Student: The target here is acylphosphatase, a small enzyme that hydrolyses acylphosphates; the sequence may be one domain of it. The binder is a nanobody of 119 residues, and residue numbers simply count along each chain.
Target sequence: MAEQPLARLHGIVSGRVQGVGFRMFVRARARSLGLSGWVRNQEDGRSVELVAEGPRDRLDRLRALCAMGPPGALVDDVEWEWQEPTRALMSFEIRR
Starting nanobody sequence: EVQLLESGGGLVQPGGSLRLSCAASGRISSSDSMAWFRQAPGKERELVSEIFRNGKTYYADSVKGRFTISRDNSKNTLYLQMNSLKPEDTAVYYCNALRLGIFAQDDYWGQGTLVTVSS

Structure prediction before any mutation:
């Protein structure tokens, strides 16, 4: 299968997504998919922000995983934006 | 090793239905997920639908309410029921099986089956 071009995805996931292991879930899945980027809790107490870079089809899979979430999460809304890749992200990490 | 073989594609009129099948062989049935992707002429490949090991499903917005993913674990077969088909659904549809490791992933792809929606 031909590799897909590098892309960048920015997302805000809202709902019962803080305090339920959501960031660790995203990091684990993104790392397994070979994606770089970061995920963090937002200060509103109810949303998680993430950025990921990698092949477009792998980013699509990350979106599907975020919509599902880990056990205990309840995702009310997702907002996604495709962006120009920065090529500056080295791994996938949790941020403050 | 997982081998995937799609079938069920063809020519159909707008508003029609098709059911795609993907027979899996080799060693596996318990992938982390199985999925359908599609690629229309001149466009990038996109995820259409995915079914996870726990049975939860995902649909792209463009197909919600019209397509249904399912699987029969006893036959290692993945299905996509496509109803209310539109010309924009025309694409080669690919079956995919995904295994996620700690720092790696393996995915397996079928050869694809062509769906053409045209009057």
């Amino acid at each position: 299968m031909a590799e897909q071009p590098l892309a960048r995805l920015h997302g805000i996931v809202s709902g019962r997504v803080q305090g339920v292991g959501f960031r660790m879930f995203v990091r684990a899945r993104a790392r397994s998919l070979g994606l770089s980027g970061w995920v963090r809790n937002q200060e509103d107490g109810r949303s998680v922000e993430l950025v990921a870079e990698g092949p477009r089809d792998r980013l699509d899979r990350l979106r599907a995983l975020c919509a599902m979430g880990p056990p205990g999460a309840l995702v009310d809304d997702v907002e996604w934006e495709w962006q120009e890749p920065t090529r500056a992200l080295m791994s996938f990490e949790i941020r403050r | 090793e997982v081998q995937l073989l799609e079938s069920g594609g063809g020519l159909v009129q707008p508003g029609g239905s098709l059911r795609l099948s993907c027979a899996a062989s080799g060693r596996i049935s318990s992938s982390d997920s199985m999925a359908w992707f599609r690629q229309a002429p001149g466009k990038e490949r996109e995820l259409v639908s995915e079914i996870f090991r726990n049975g939860k499903t995902y649909y792209a917005d463009s197909v919600k309410g019209r397509f249904t993913i399912s699987r029969d674990n006893s036959k290692n077969t993945l299905y996509l029921q496509m109803n209310s088909l539109k010309p924009e659904d025309t694409a080669v549809y690919y079956c995919n099986a995904l295994r996620l490791g700690i720092f790696a992933q393996d995915d397996y792809w079928g050869q694809g089956t062509l769906v053409t929606v045209s009057s």
What does the site look like?

Tutor: The nanobody sits on two helical stretches of the target. One offers R29, R31, S32 and L33. The other runs from R56 to M68, with charged D57, R58, D60, R61 and R63 and a greasier patch of A64, L65, A67 and M68. The loop residues M1, A2, Q4 and P5 lie at the edge. These structures are predicted, and each verdict on binding is computed from the interface they show, not measured.

Student: How does the starting nanobody hold on?

Tutor: In the model, the second variable loop, CDR2, places F52 and Y58 on the greasy patch, while its E50 forms a salt bridge with R61. In CDR3, L100 packs on S32 and L33, and N96 hydrogen-bonds to R61. Framework residues help too: R45 pairs with D57, and E44 with R56.

Student: Take a variant with Y58->F in CDR2 and G101->S in CDR3. How does it fare?

Tutor: Predicted binding is strongly reduced, so the starting design remains the best design so far. Y58 packs on the target's A64 and A67, and G101 gives a backbone hydrogen bond to S32. The model can't place the variant reliably, so its new contacts can't be read, and the two changes can't be told apart.

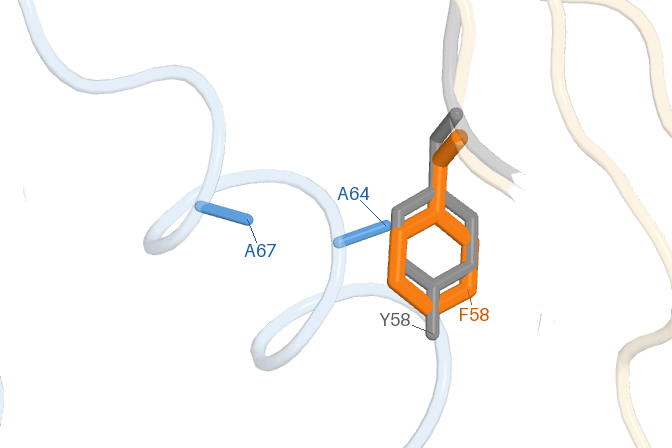
Y58->F near the target's A64 and A67, with the old side chain gray, the new one orange and target residues blue. Here and below, any dashes link polar atoms that lie close in one sampled model; only those that persist from model to model count as bonds in the text.

Student: What about Y58->G together with L100->Q?

Tutor: This also strongly reduces predicted binding, and the best design so far stands. L100, in CDR3, packs on S32 and L33. Glycine has no side chain to cover the alanines, and glutamine is polar where leucine is greasy, so either change could plausibly hurt. With no trustworthy placement, the model doesn't say which does.

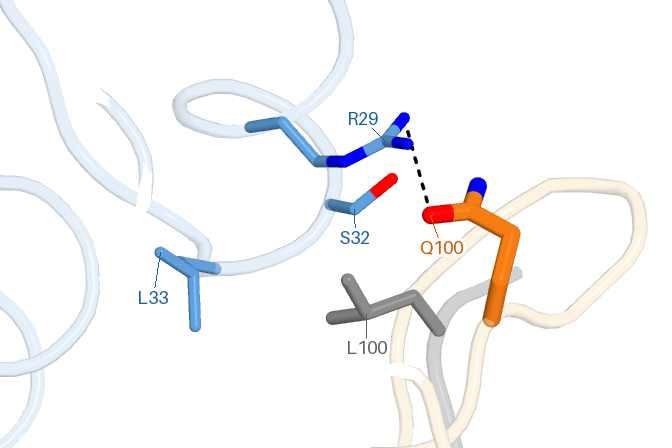
L100->Q beside the target's R29, S32 and L33.

Student: Next, D107->W alone, near the end of CDR3.

Tutor: Predicted binding is strongly reduced, and the change is dropped. D107 only grazes the target's R58, so little direct contact is at stake. A large, greasy tryptophan may simply suit this charged neighbourhood badly, but the uncertain predicted placement leaves that as an inference.

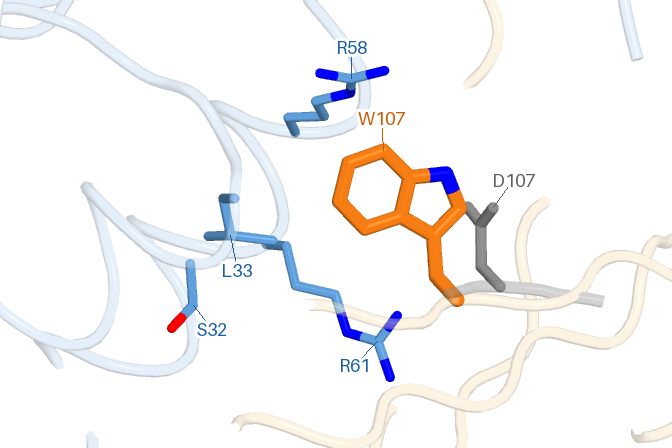
D107->W with the target's S32, L33, R58 and R61.

Student: And F52->Y in CDR2 with A104->V in CDR3?

Tutor: The variant is set aside, its predicted binding strongly reduced. F52 packs on A64, L65 and M68, whereas A104 makes only slight contact with S32. Tyrosine would bring a polar hydroxyl to a greasy patch, which may be unwelcome. Still, the changes come as a pair and no dependable complex is predicted, so the blame stays open.

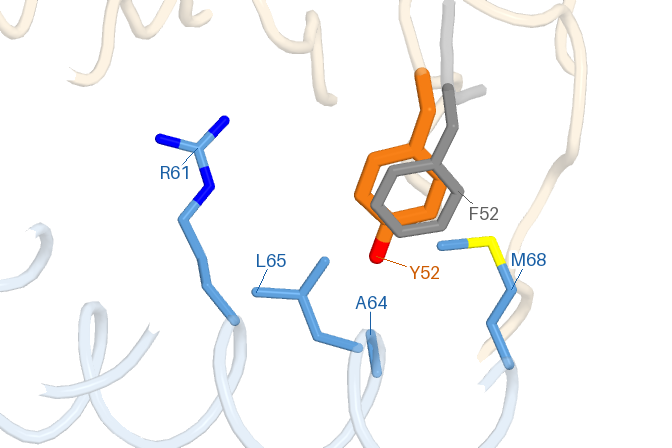
F52->Y with the target's R61, A64, L65 and M68.

Student: Now L100->D and Q105->W, both in CDR3.

Tutor: Again, predicted binding is strongly reduced and the best design so far is kept. L100 covers S32 and L33; Q105 packs on S32 and shares a backbone hydrogen bond with it. Aspartate can't replace leucine's greasy contact with L33, a likely handicap, but the effect of tryptophan at 105 can't be separated from it.

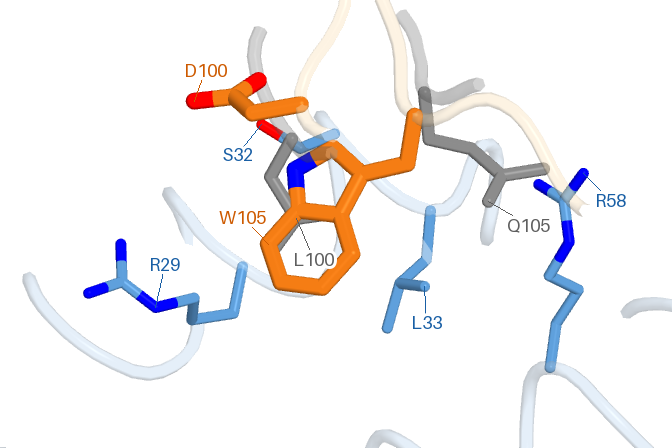
L100->D and Q105->W with the target's R29, S32, L33 and R58.

Student: What does Q105->F do by itself?

Tutor: Predicted binding is improved, and this variant becomes the best design so far. The contacts with S32 give way to packing on L33 and R58. The likely reason is that a greasy aromatic ring suits L33 better than polar glutamine does, while its flat face can also rest against an arginine.

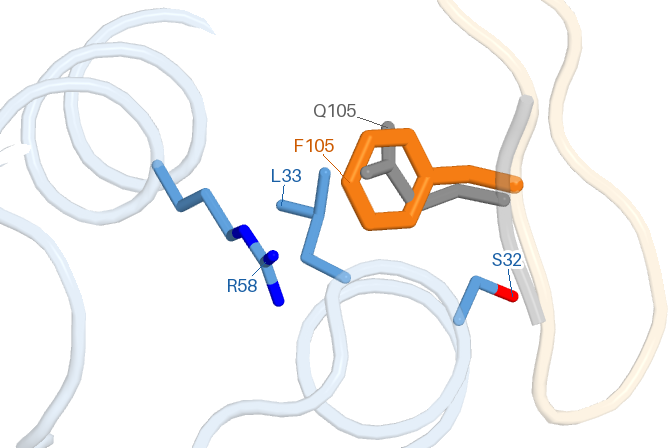
Q105->F with the target's S32, L33 and R58.

Student: Keeping F105, consider L98->Y and A104->R, both in CDR3.

Tutor: Predicted binding is improved again, and both changes are carried forward. Oddly, neither new side chain does much directly: Y98 lightly touches R61 and L65, and R104 lightly touches S32. The clearer shifts are nearby. F105 now packs on R61 as well, and D107 no longer sits close to the target's like-charged D57. Easing that repulsion may help, but the credit can't be divided between the two changes.

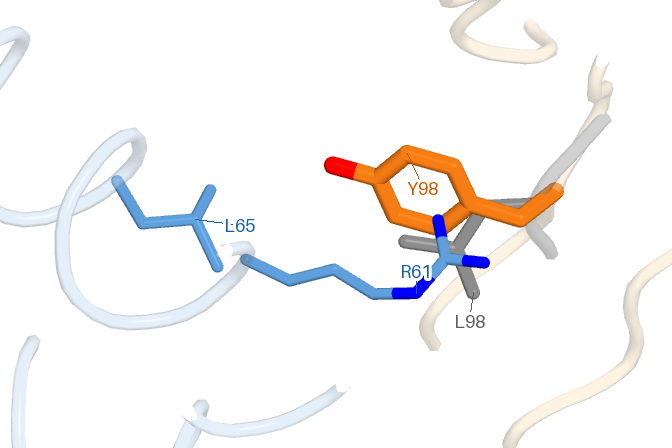
L98->Y with the target's R61 and L65.

Student: From there, how about L100->F with F103->D?

Tutor: Predicted binding is reduced, so neither change is kept. F100 holds S32 and L33 and reaches R29 and L65 too, while D103 only brushes R31 and S32. R45 gains a backbone hydrogen bond to Q4, but E44 stops packing on R56. The contact changes don't clearly explain the drop, and the pair hides each change's share.

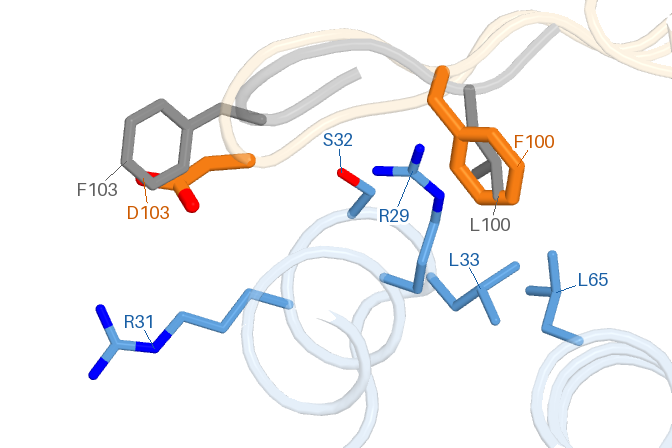
L100->F and F103->D with the target's R29, R31, S32, L33 and L65.

Student: And F103->L with D107->I?

Tutor: Predicted binding is strongly reduced; the best design so far is unchanged. In that design D107 forms a salt bridge with R61, and F103 lightly touches S32. Isoleucine, greasy like the tryptophan tried earlier at 107, may sit poorly among these charges. No reliable placement is predicted, so the part played by F103->L is unknown.

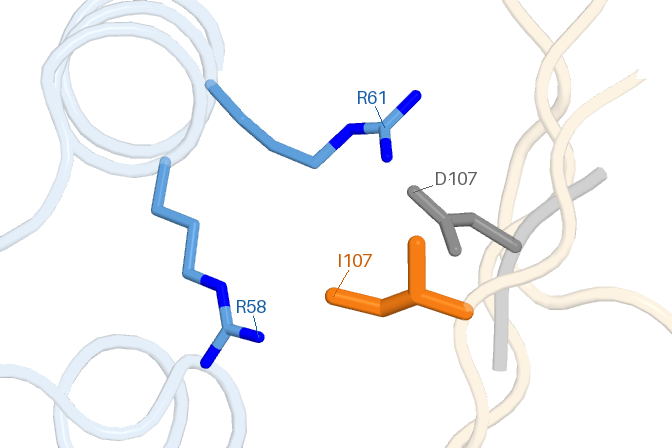
D107->I with the target's R58 and R61.

Student: L100->Y, this time with no partner?

Tutor: Predicted binding is reduced, and L100 stays. Y100 adds packing on R29 and L65, and around it S33 and E50 both pick up contacts with R61. Yet E44 loses its packing on R56, F105 its packing on R61, and D107 its salt bridge with R61. The bulkier ring possibly disturbs its neighbours, costing more than its own added contacts bring.

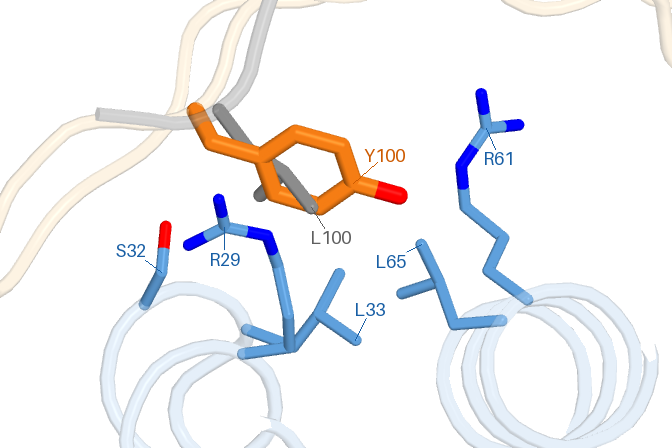
L100->Y with the target's R29, S32, L33, R61 and L65.

Student: Back in CDR2, what about Y58->R alone?

Tutor: It strongly reduces predicted binding and isn't adopted. Y58 rests on A64 and A67, where a long, positively charged side chain is probably a poor match for small, greasy alanines. The model offers no dependable view of where the arginine goes.

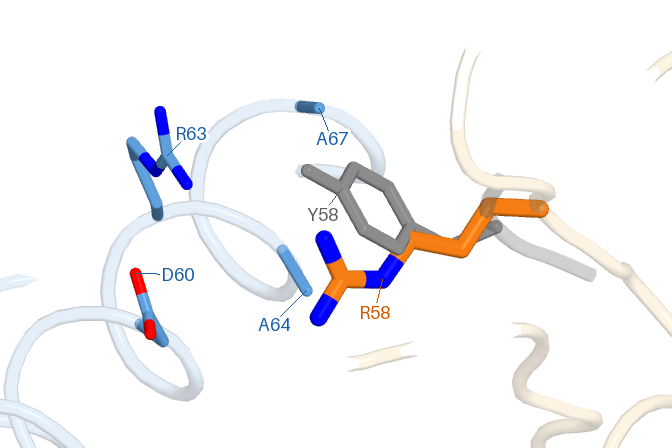
Y58->R with the target's D60, R63, A64 and A67.

Student: Now F105->Y and D107->S together.

Tutor: Predicted binding is improved, and the variant becomes the best design so far. Y105 keeps the packing on L33, R58 and R61 and adds a hydrogen bond to R61, a plausible benefit of its polar hydroxyl. S107 gives up the salt bridge with R61, but E50 now makes one. The two changes aren't tested separately.

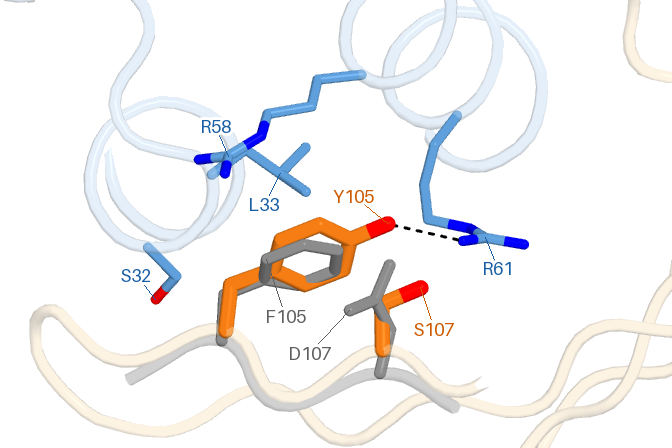
F105->Y and D107->S with the target's S32, L33, R58 and R61.

Student: With those in place, L100->S and F103->L?

Tutor: Predicted binding is strongly reduced, and both are discarded. S100 barely meets S32 and loses L33, while L103 merely grazes R31, which F103 packs on. Y105 also loses its hydrogen bond to R61. New contacts from S33, Y98 and R104 don't make up for this. Serine is probably too small and polar to cover L33, though F103->L may contribute.

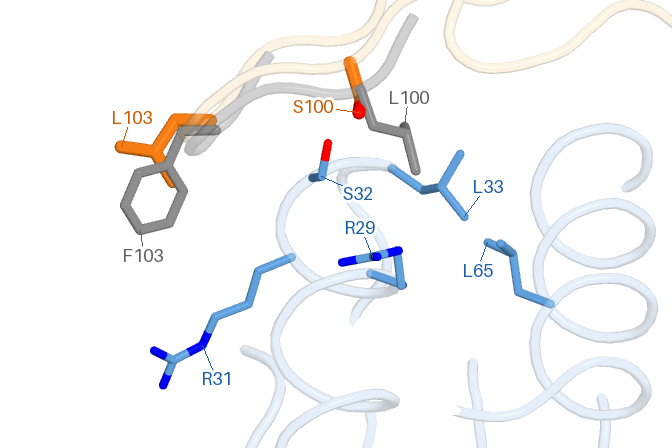
L100->S and F103->L with the target's R29, R31, S32, L33 and L65.

Student: What of Y58->E with N96->D, the latter in CDR3?

Tutor: The best design so far holds, because predicted binding is strongly reduced. Y58 covers the two alanines, and N96 hydrogen-bonds to R61. A charged glutamate is a doubtful fit against alanine, but the complex isn't confidently placed, and the effect of N96->D can't be isolated.

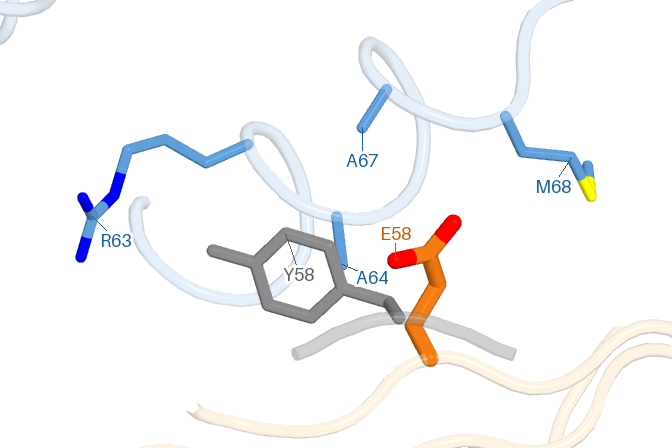
Y58->E with the target's R63, A64, A67 and M68.

Student: Y105->R and S107->D?

Tutor: Predicted binding is strongly reduced, so Y105 and S107 remain. R105 still packs on S32, L33 and R58 and hydrogen-bonds to the backbone of L33, but it loses R61. D107 gains a salt bridge with R58. However, R105 lies near R58 and D107 near D57, so like charges probably repel in both places.

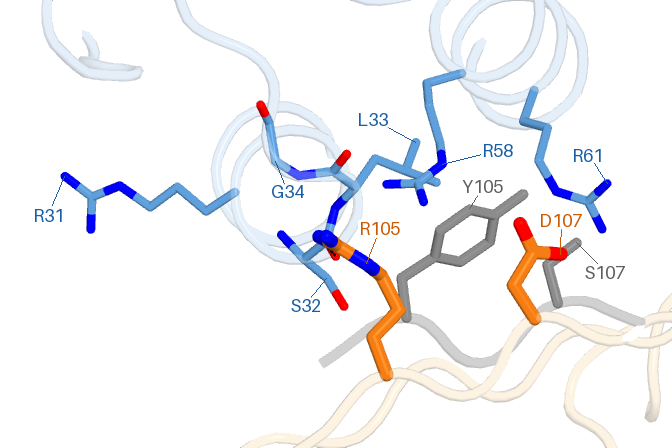
Y105->R and S107->D with the target's R31, S32, L33, G34, R58 and R61.

Student: Y98->W on its own?

Tutor: Predicted binding is reduced, and Y98 is retained. W98 still packs on R61 and adds L65, but F103 lets go of R31. That loss may matter, though the contacts explain the result only in part.

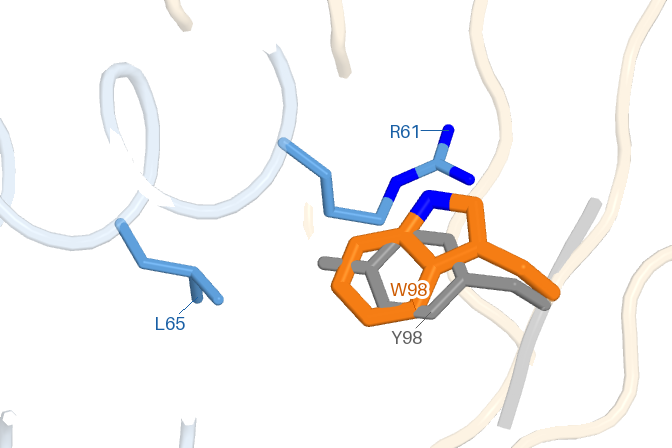
Y98->W with the target's R61 and L65.

Student: And Y58->R paired with G101->D?

Tutor: Predicted binding is strongly reduced, and neither change is taken up. Y58->R alone already does this, so whatever G101->D adds is hidden. G101 normally gives S32 a backbone hydrogen bond, but no trustworthy placement shows whether that survives.

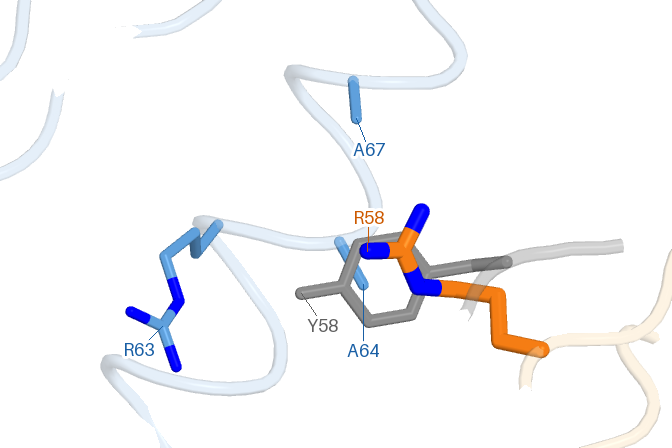
Y58->R with the target's R63, A64 and A67.

Student: Which design is best overall?

Tutor: The one carrying L98->Y, A104->R, Q105->Y and D107->S. Its predicted binding is far better than the starting design's, and its interface is confidently modelled.
Final nanobody sequence: EVQLLESGGGLVQPGGSLRLSCAASGRISSSDSMAWFRQAPGKERELVSEIFRNGKTYYADSVKGRFTISRDNSKNTLYLQMNSLKPEDTAVYYCNAYRLGIFRYDSYWGQGTLVTVSS

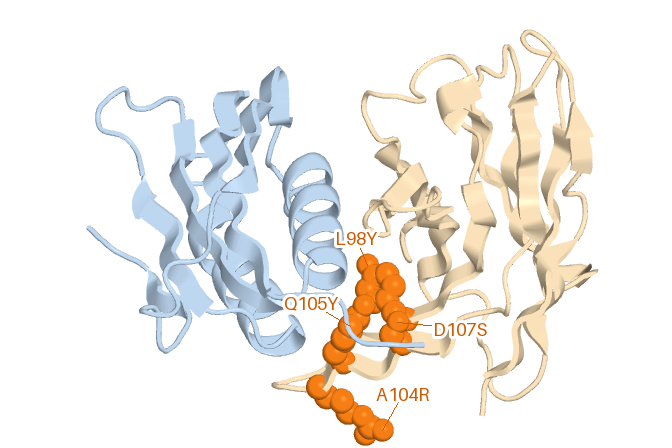
The whole final complex, with the target pale blue, the binder pale orange and the side chains that differ from the start as orange spheres.

Student: So what does this target want from a binder?

Tutor: The predictions favor an aromatic side chain at 105, over L33, R58 and R61. Phenylalanine improves on glutamine by itself; tyrosine improves further, but alongside D107->S. Arginine there fails in a pair.

At 100, they favor leucine on S32 and L33. Tyrosine alone does worse despite more contacts, and every other replacement loses in company. At 58, tyrosine suits A64 and A67: arginine alone fails badly, and no other replacement tried there succeeds, though those come in pairs.

At 98, tyrosine is preferred to tryptophan, while its gain over leucine is shared with A104->R. At 107, avoid large, greasy side chains; serine works beside Y105. Keep F52 on the greasy patch, E50 and N96 at R61, and R45 at D57, though the evidence for these is mostly their contacts in the best model. Above all, match charge and size to each spot, because extra contacts alone don't ensure better predicted binding.